# Shaping a nanobody against dTDP-4-dehydrorhamnose 3,5-epimerase

An arginine stands out among the hydrophobic side chains on one face of bacterial dTDP-4-dehydrorhamnose 3,5-epimerase, its long stem able to pack and its charged tip able to donate hydrogen bonds. This site of strands and loops was the target for a nanobody. Every structure and effect on binding described here is a computed estimate, and none was measured.

Target: MEFLPTKLSGCSLIRMQPVGDSRGYFVRTFCAREFSEHGIEPHLAQASYSFNARRGTLRGLHFQAAPAMEDKLVRCIRGAIFDVMVDIRPGSPTFGDWVGYELSDSNHLQLHSVRGFAHGFQALTDDCIVAYHIAQFYEADKSAGIRWDDPDIGVEWPLEPTDQSPRDLQLPLLKDIDQERLMPY

Starting nanobody: QVQLQESGGGLVQAGGSLRLSCAASGRTDSLSLMGWFRQAPGKEREFVAAITSTLKLTKYVDSVKGRFTISRDNSKNTVYLEMNSLKPEDTAVYYCGAAIGGFITSTSPKYFDYWGQGTQVTVSS

Predicted complex (target, then binder):
């Protein structure tokens, strides 16, 4: 795998290496040794996937409050998504900054963040399946988020949202989040 | 491990048209954003147009809107720039750029991972 730094320290774009023959290809999506060698948490607490029926479906921006912060690896296994990480570590030189990448079932990219980021995505195609490897257990009382359209973050979403949860529409602006819930830089 | 090869530059009279092509070779599966920049003598490299792989979303600098059209053929790993109604101020070296996982919001040169060698476009008055 190739580990590419982003403009956000602690957020990495990972380019997977397909190995092919006449049957198709094999792609390794996780390697504890390679992750450790690049300073990425090699432990997995929970692995999940989501099904996203409509183009324009938007999930996020999500994080877990301190002390249950998440290191997160994201892959699109069917279709394509615009995947976003936002630096929410108080004191970071990039606090409130974001990166966004196209991840697809054919471009062999994954996006990883250390803890202290918020995550969201928008489906670029119908019937998207997004896979997650997370180095923290889900804790319902620590589940938190930020408005997808927070004007101080300024994420440039590619489409008009077609589906969002009621919870996501009620999330606070970054300026209104109690900083004790955030992981310091 | 990616090469970008531009073609289609040349000399044209004002009001004329040119079509630029950029063929990508090597590891092209992750080139989500491809586009064109230009550089006139003594100026910084300027964004012209870009196109995404999946949605084929496009972005143009204001000075070329309505005159230039970017398109992309993913099966050939090639991006095209159709330049119509050319003006003397369009004279520049045109560079093809590509960004790994890039999206239309990333139009600064610093977000592009690969560059072609450039092709000269000269528009005479």
């Amino acid at each position: 795998m190739e580990f590419l730094p982003t403009k956000l320290s602690g957020c990495s774009l990972i380019r997977m290496q397909p190995v092919g023959d006449s049957r198709g290809y094999f792609v390794r999506t996780f390697c504890a040794r390679e992750f450790s060698e690049h300073g990425i948490e090699p432990h997995l607490a929970q692995a999940s996937y989501s099904f996203n029926a409509r183009r324009g479906t938007l999930r996020g921006l999500h994080f877990q409050a301190a002390p249950a912060m998440e290191d997160k690896l994201v892959r699109c296994i069917r279709g394509a998504i615009f995947d976003v990480m936002v630096d929410i570590r108080p004191g970071s030189p990039t606090f409130g900054d974001w990166v966004g990448y196209e991840l697809s079932d054919s471009n062999h990219l994954q996006l990883h963040s250390v803890r202290g980021f918020a995550h969201g995505f928008q489906a670029l195609t119908d019937d998207c399946i997004v896979a997650y490897h997370i180095a923290q257990f889900y804790e319902a009382d620590k589940s938190a988020g930020i408005r997808w359209d927070d004007p101080d973050i300024g994420v440039e979403w590619p489409l008009e949202p077609t589906d969002q949860s009621p919870r996501d529409l009620q999330l606070p602006l970054l300026k209104d989040i109690d900083q004790e819930r955030l992981m310091p830089y | 491990q990616v090469q970008l090869q531009e073609s289609g530059g040349g000399l044209v009279q004002a009001g004329g048209s040119l079509r630029l092509s950029c063929a990508a070779s090597g590891r092209t599966d992750s080139l989500s954003l491809m586009g064109w920049f230009r550089q006139a003598p003594g100026k910084e490299r300027e964004f012209v147009a870009a196109i995404t792989s999946t949605l084929k979303l496009t972005k143009y600098v204001d000075s070329v809107k309505g005159r230039f059209t970017i398109s992309r053929d993913n099966s050939k790993n090639t991006v095209y720039l159709e330049m119509n109604s050319l003006k003397p101020e369009d004279t520049a070296v045109y560079y093809c750029g590509a960004a790994i996982g890039g999206f239309i919001t990333s139009t600064s040169p610093k977000y592009f991972d690969y560059w072609g060698q450039g092709t000269q476009v000269t528009v005479s008055s």

Numbering runs sequentially along each chain. Changes were always to the nanobody, and each design was built on and compared with the current lead, initially the starting sequence.

## 1. S30->T

S30 in CDR1 hydrogen-bonded to target R15 and packed against target L109. Threonine was predicted to impair binding. It packed against both residues but lost the hydrogen bond, perhaps because its added methyl turned the hydroxyl away.

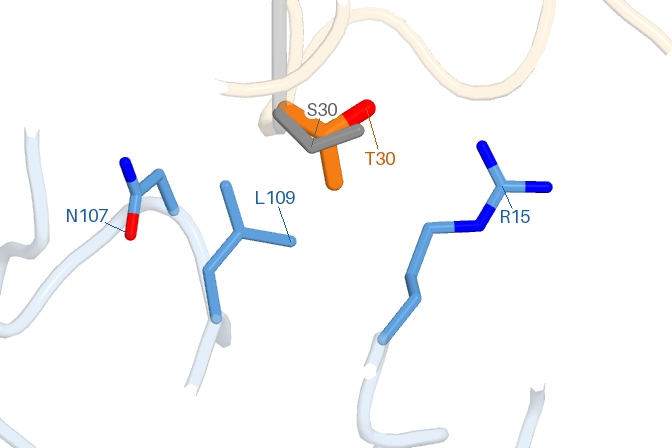
S30->T is shown near target R15, N107 and L109, with the old side chain gray, the new one orange and target residues blue. Throughout, dashed lines are the polar contacts of just the one model drawn; the description keeps to bonds found in a majority of the models.

## 2. T52->R

T52 in CDR2 only grazed target E102. The change was predicted to impair binding severely, leaving no reliable placement for the nanobody. Arginine complements glutamate in charge, but there may have been no room for it here.

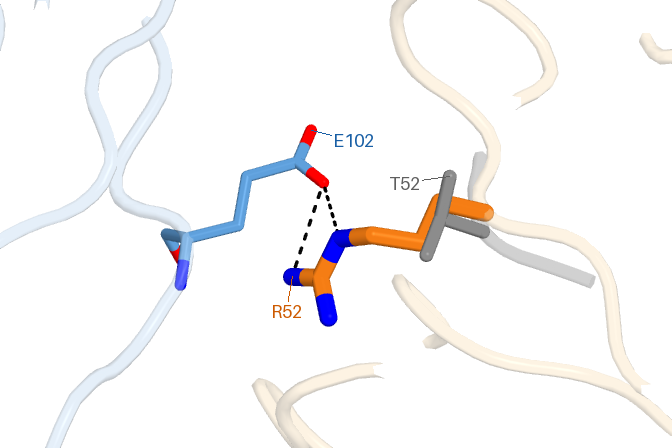
T52->R is shown near target E102.

## 3. I100->V + F103->L

In CDR3, I100 rested on target L4 and L109, and F103 on target F82, L124 and P158. Together the changes were predicted to impair binding greatly. No dependable complex emerged. Both shrank hydrophobic side chains, but their effects could not be separated.

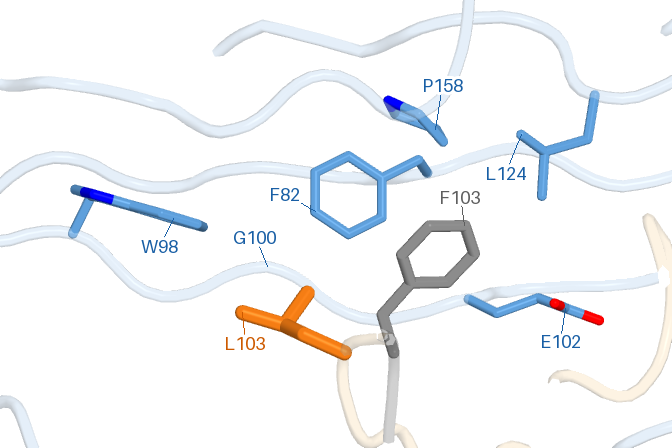
F103->L is shown near target F82, E102, L124 and P158.

## 4. F103->L

This design changed only the ring lying against target F82, L124 and P158. That was enough to impair predicted binding sharply. Leucine kept F82 and P158 but missed L124. Elsewhere, nanobody R27 and S53 lost hydrogen bonds to target Q17 and E102, and nanobody T105 left target W98. The broad ring probably helped seat the whole interface.

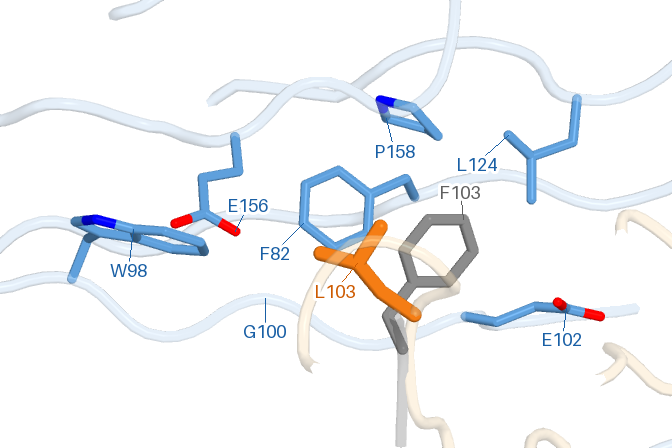
F103->L is shown among target F82, W98, L124 and P158.

## 5. S32->N + S53->A + I100->L

S32 in CDR1 packed against target E102 and hydrogen-bonded to target N107. S53 in CDR2 hydrogen-bonded to E102, and I100 touched target L4 and L109. The combination was predicted to impair binding badly. Alanine removed a hydroxyl and leucine moved a branch point, but without a trustworthy structure the cause stayed open.

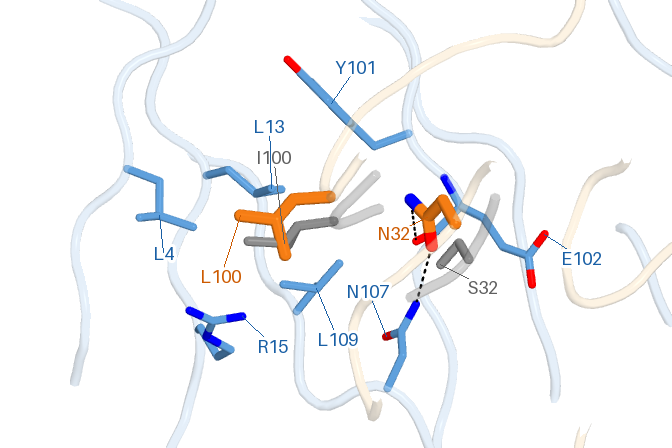
I100->L and S32->N are shown near target L4, E102, N107 and L109.

## 6. S32->Y + S53->V

These serines hydrogen-bonded to target N107 and E102, respectively. Replacing both was predicted to impair binding heavily, and the binding mode became uncertain. Larger side chains may have crowded this polar patch.

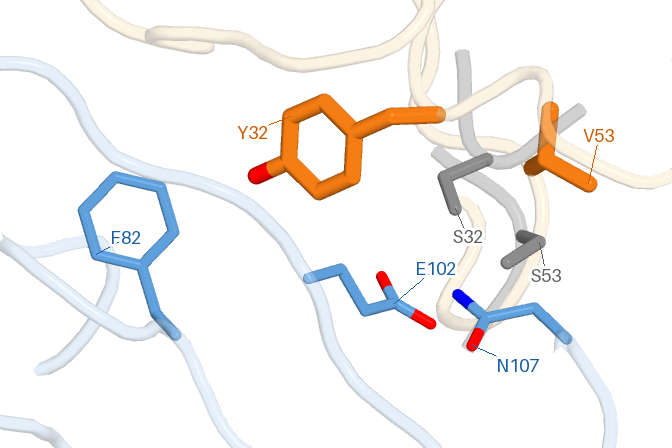
S32->Y and S53->V are shown near target F82, E102 and N107.

## 7. R27->P + T105->L

R27 in CDR1 packed against target R15 despite their like charges, and hydrogen-bonded to target Q17 and the backbone of target M16. T105 in CDR3 touched target W98 and E156. The pair was predicted to impair binding severely. No credible arrangement remained. Proline cannot donate hydrogen bonds and restricts the backbone, a plausible but unisolated cause.

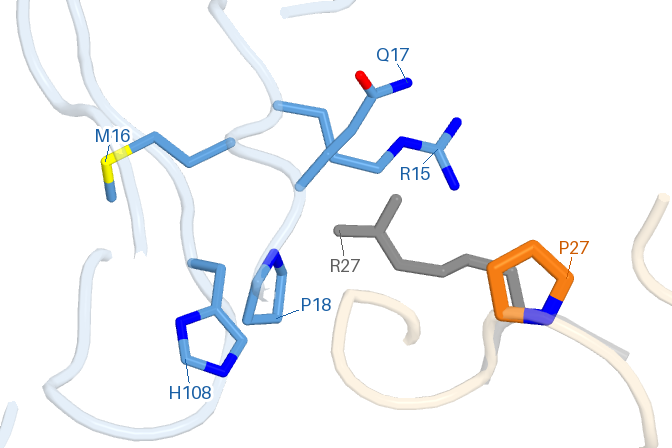
R27->P is shown near target R15, M16 and Q17.

## 8. K56->L + T105->S + S106->N

K56 in CDR2 and S106 in CDR3 had no lasting target contacts, while T105 lay against target W98 and E156. Predicted binding was essentially unchanged, and the changes were not kept. Serine merely brushed E156 and the other new residues stayed clear, suggesting that threonine's packing had contributed little.

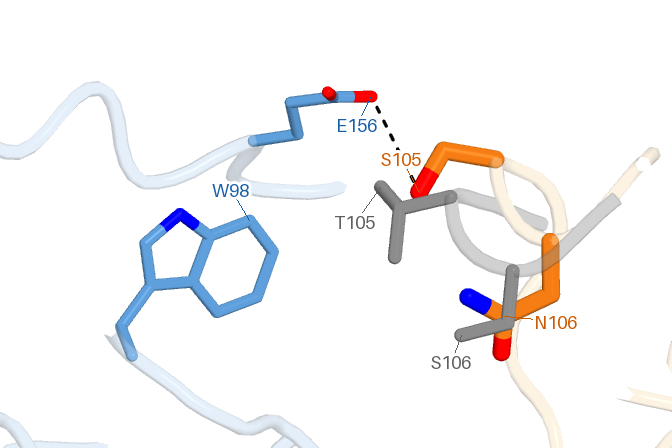
T105->S and S106->N are shown near target W98 and E156.

## 9. I100->D

I100 covered target L4 and L109. Aspartate was predicted to impair binding. It kept L4 and formed a salt bridge with target R15, but lost L109. Nanobody Y111 gained target K7, while nanobody T105 lost target E156. The ion pair apparently could not repay the cost of putting a charge among leucines.

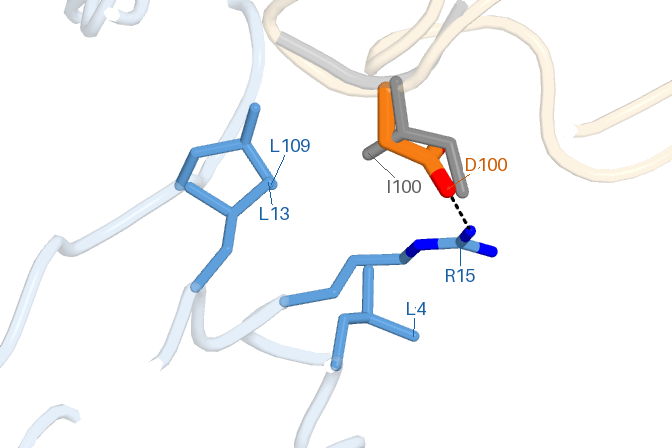
I100->D is shown near target L4, L13, R15 and L109.

## 10. G101->S

G101 in CDR3 made a backbone-to-backbone hydrogen bond with target E102. This change alone was predicted to impair binding drastically, with no convincing complex. So close an approach may leave no space for a side chain, or may require backbone angles that favor glycine.

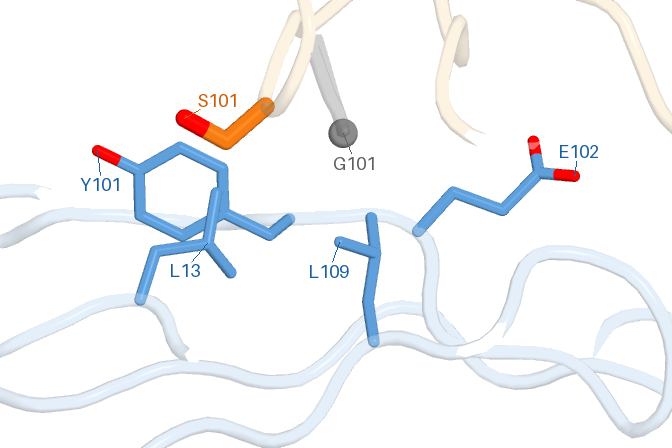
G101->S is overlaid on the earlier design's pose, near target Y101, E102 and L109.

## 11. S32->N + T105->W

S32 contacted target E102 and N107, and T105 contacted target W98 and E156. The design was predicted to impair binding greatly and could not be placed reliably. S32->N had also appeared in design 5, which cast suspicion on it, though tryptophan's bulk could have contributed.

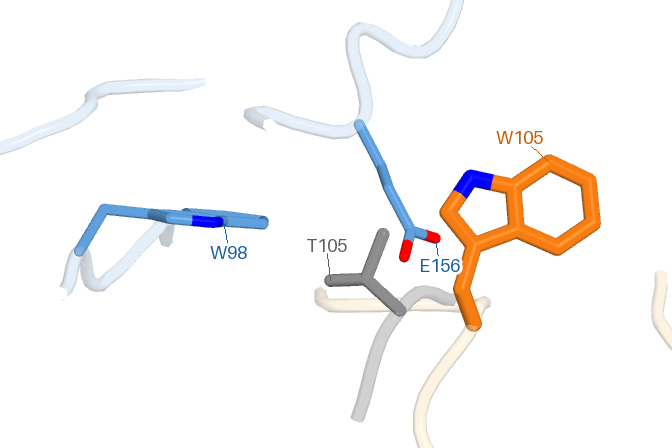
T105->W is overlaid on the earlier design's pose, near target W98 and E156.

## 12. S30->E + S32->M + T105->P

The CDR1 serines hydrogen-bonded to target R15 and N107, respectively, while T105 touched target W98 and E156. Predicted binding was badly impaired, and the structure was too uncertain to interpret. Either the longer side chains or proline's rigidity could have been responsible.

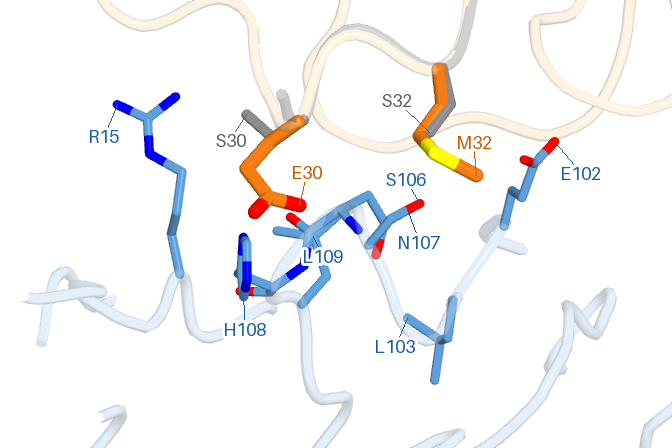
S30->E and S32->M are overlaid on the earlier design's pose, near target R15, E102, N107 and L109.

## 13. F103->Y + S106->N + Y111->D

Within CDR3, F103 packed against target F82, L124 and P158, S106 had no regular partner, and Y111 skimmed target K7. The combination was predicted to improve binding and became the current lead. Y103 packed against target F82, E102 and P158, although nanobody T105 lost target W98. Neither N106 nor D111 made persistent contacts here. A ring with a polar tip may suit the border beside E102, but no single change could be credited.

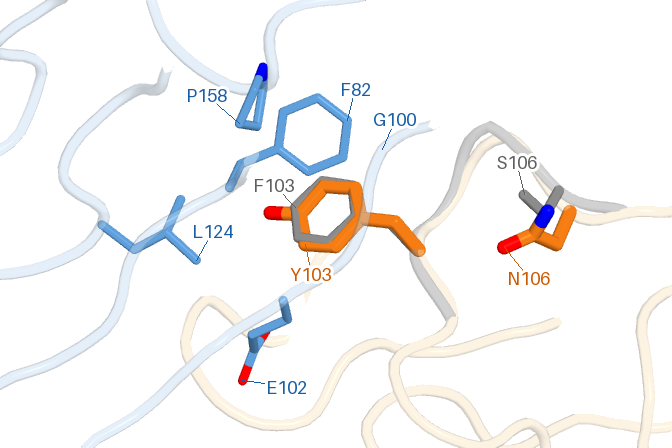
F103->Y and S106->N are shown near target F82, E102, L124 and P158.

## 14. T105->Y

In the current lead, T105 packed only against target E156. Tyrosine was predicted to improve binding and was carried forward. Its ring lay against target F82, W98 and G100, and it hydrogen-bonded to the G100 backbone. Nanobody S30 also gained a hydrogen bond to the backbone of target N107. Tyrosine probably filled an aromatic patch that threonine had barely used.

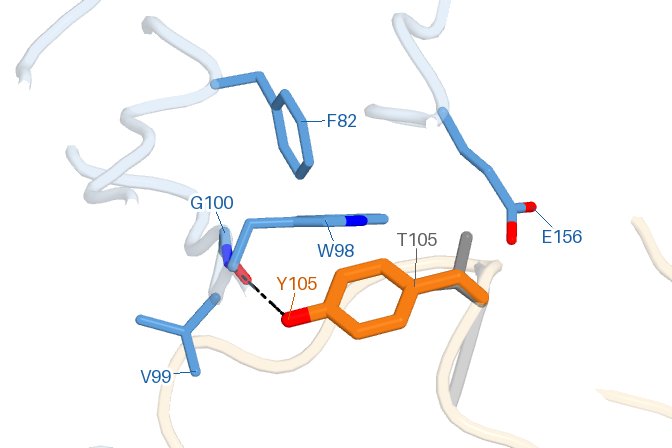
T105->Y is shown near target F82, W98, G100 and E156.

## 15. D29->Y + Y103->L + Y105->F

D29 in CDR1 formed a salt bridge with target R15 and a hydrogen bond to target H108. Y103 packed against target F82, E102, L124 and P158, and Y105 held the patch around target W98 and G100. These changes were predicted to impair binding sharply.

Y29 spread over target R15, P18, N107 and H108 and bonded to the target M16 backbone. Nanobody R27 gave up its usual partners for target E2. L103 lost L124 and P158, and F105 lacked the hydroxyl to bond with G100. Design 4 made the leucine a likely contributor.

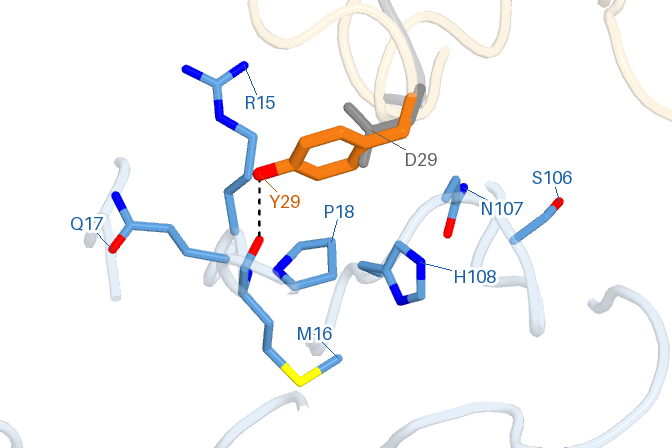
D29->Y is shown near target R15, M16, P18, N107 and H108.

## 16. S53->K + D113->N

S53 by now only grazed target E102, and D113 in CDR3 had no stable target contact. The pair was predicted to improve binding and became the current lead. K53 still only grazed E102, N113 found no partner, and nanobody S30 lost its bond to target N107. The contacts did not explain the gain, though a more positive charge near E102 might have helped.

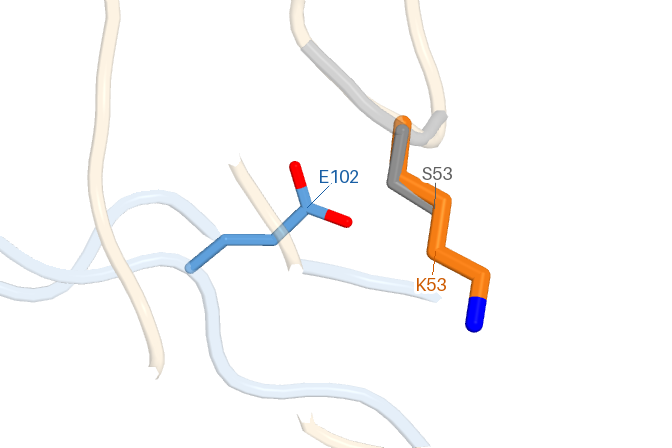
S53->K is shown near target E102.

## 17. L55->V

L55 in CDR2 packed against target L124 and L159. Valine was predicted to leave binding about the same and was not adopted. It kept L124 but lost L159, while nanobody S32 regained its hydrogen bond to target N107. This position seemed to tolerate a smaller hydrophobic residue.

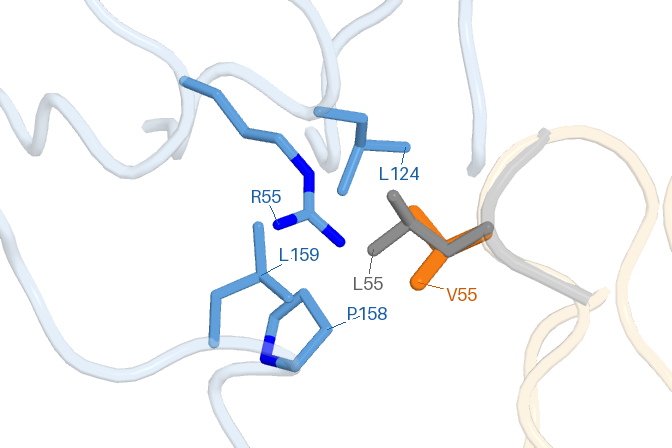
L55->V is shown near target L124, P158 and L159.

## 18. L55->V + Y105->D + D111->H

L55 touched target L124 and L159, Y105 engaged target F82, W98 and G100, and D111 now formed a salt bridge with target K7. The design was predicted to impair binding. V55 kept both partners, but D105 retained only W98 and H111 lost the salt bridge. Nanobody Y114 lost its hydrogen bond to target R15, although CDR1 gained polar contacts. Since valine alone had been neutral, the CDR3 changes were the likelier cause.

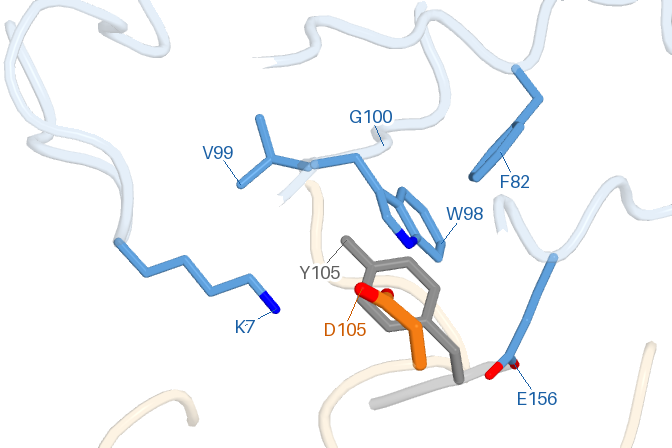
Y105->D is shown near target F82, W98, G100 and E156.

## What the predictions favor

Design 16 was the best overall, carrying S53->K + F103->Y + T105->Y + S106->N + Y111->D + D113->N. Its interface was modelled with confidence, and it was predicted to bind far better than the starting nanobody.

Final nanobody: QVQLQESGGGLVQAGGSLRLSCAASGRTDSLSLMGWFRQAPGKEREFVAAITKTLKLTKYVDSVKGRFTISRDNSKNTVYLEMNSLKPEDTAVYYCGAAIGGYIYNTSPKDFNYWGQGTQVTVSS

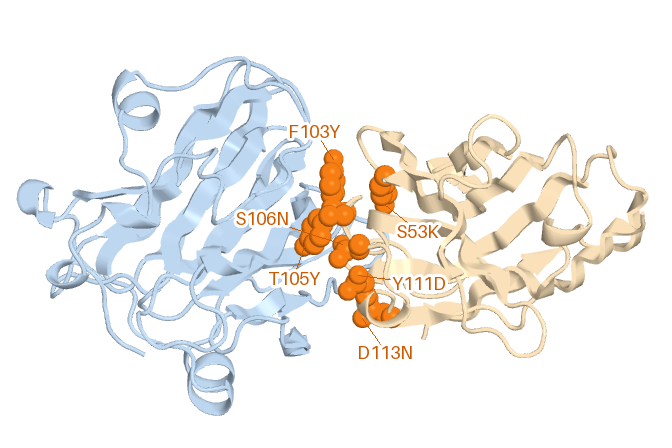
The final complex is shown with the target pale blue, the nanobody pale orange and side chains that differ from the start as orange spheres.

The predictions favored an interface centered on CDR3. That meant isoleucine at 100 against target L4 and L109, glycine at 101 for the backbone bond to target E102, an aromatic ring at 103 against target F82, L124 and P158, and tyrosine at 105 to cover target W98 and bond to target G100.

Around this core, they favored serine at 30 beside target R15 and accepted leucine or valine at 55. Nanobody R27, S32 and the D111 pairing with target K7 looked worth keeping, though none was tested alone. The clearest things to avoid were threonine at 30, arginine at 52, aspartate at 100, serine at 101 and leucine at 103. On this surface, a possible charge pair was no predicted substitute for a side chain that fitted.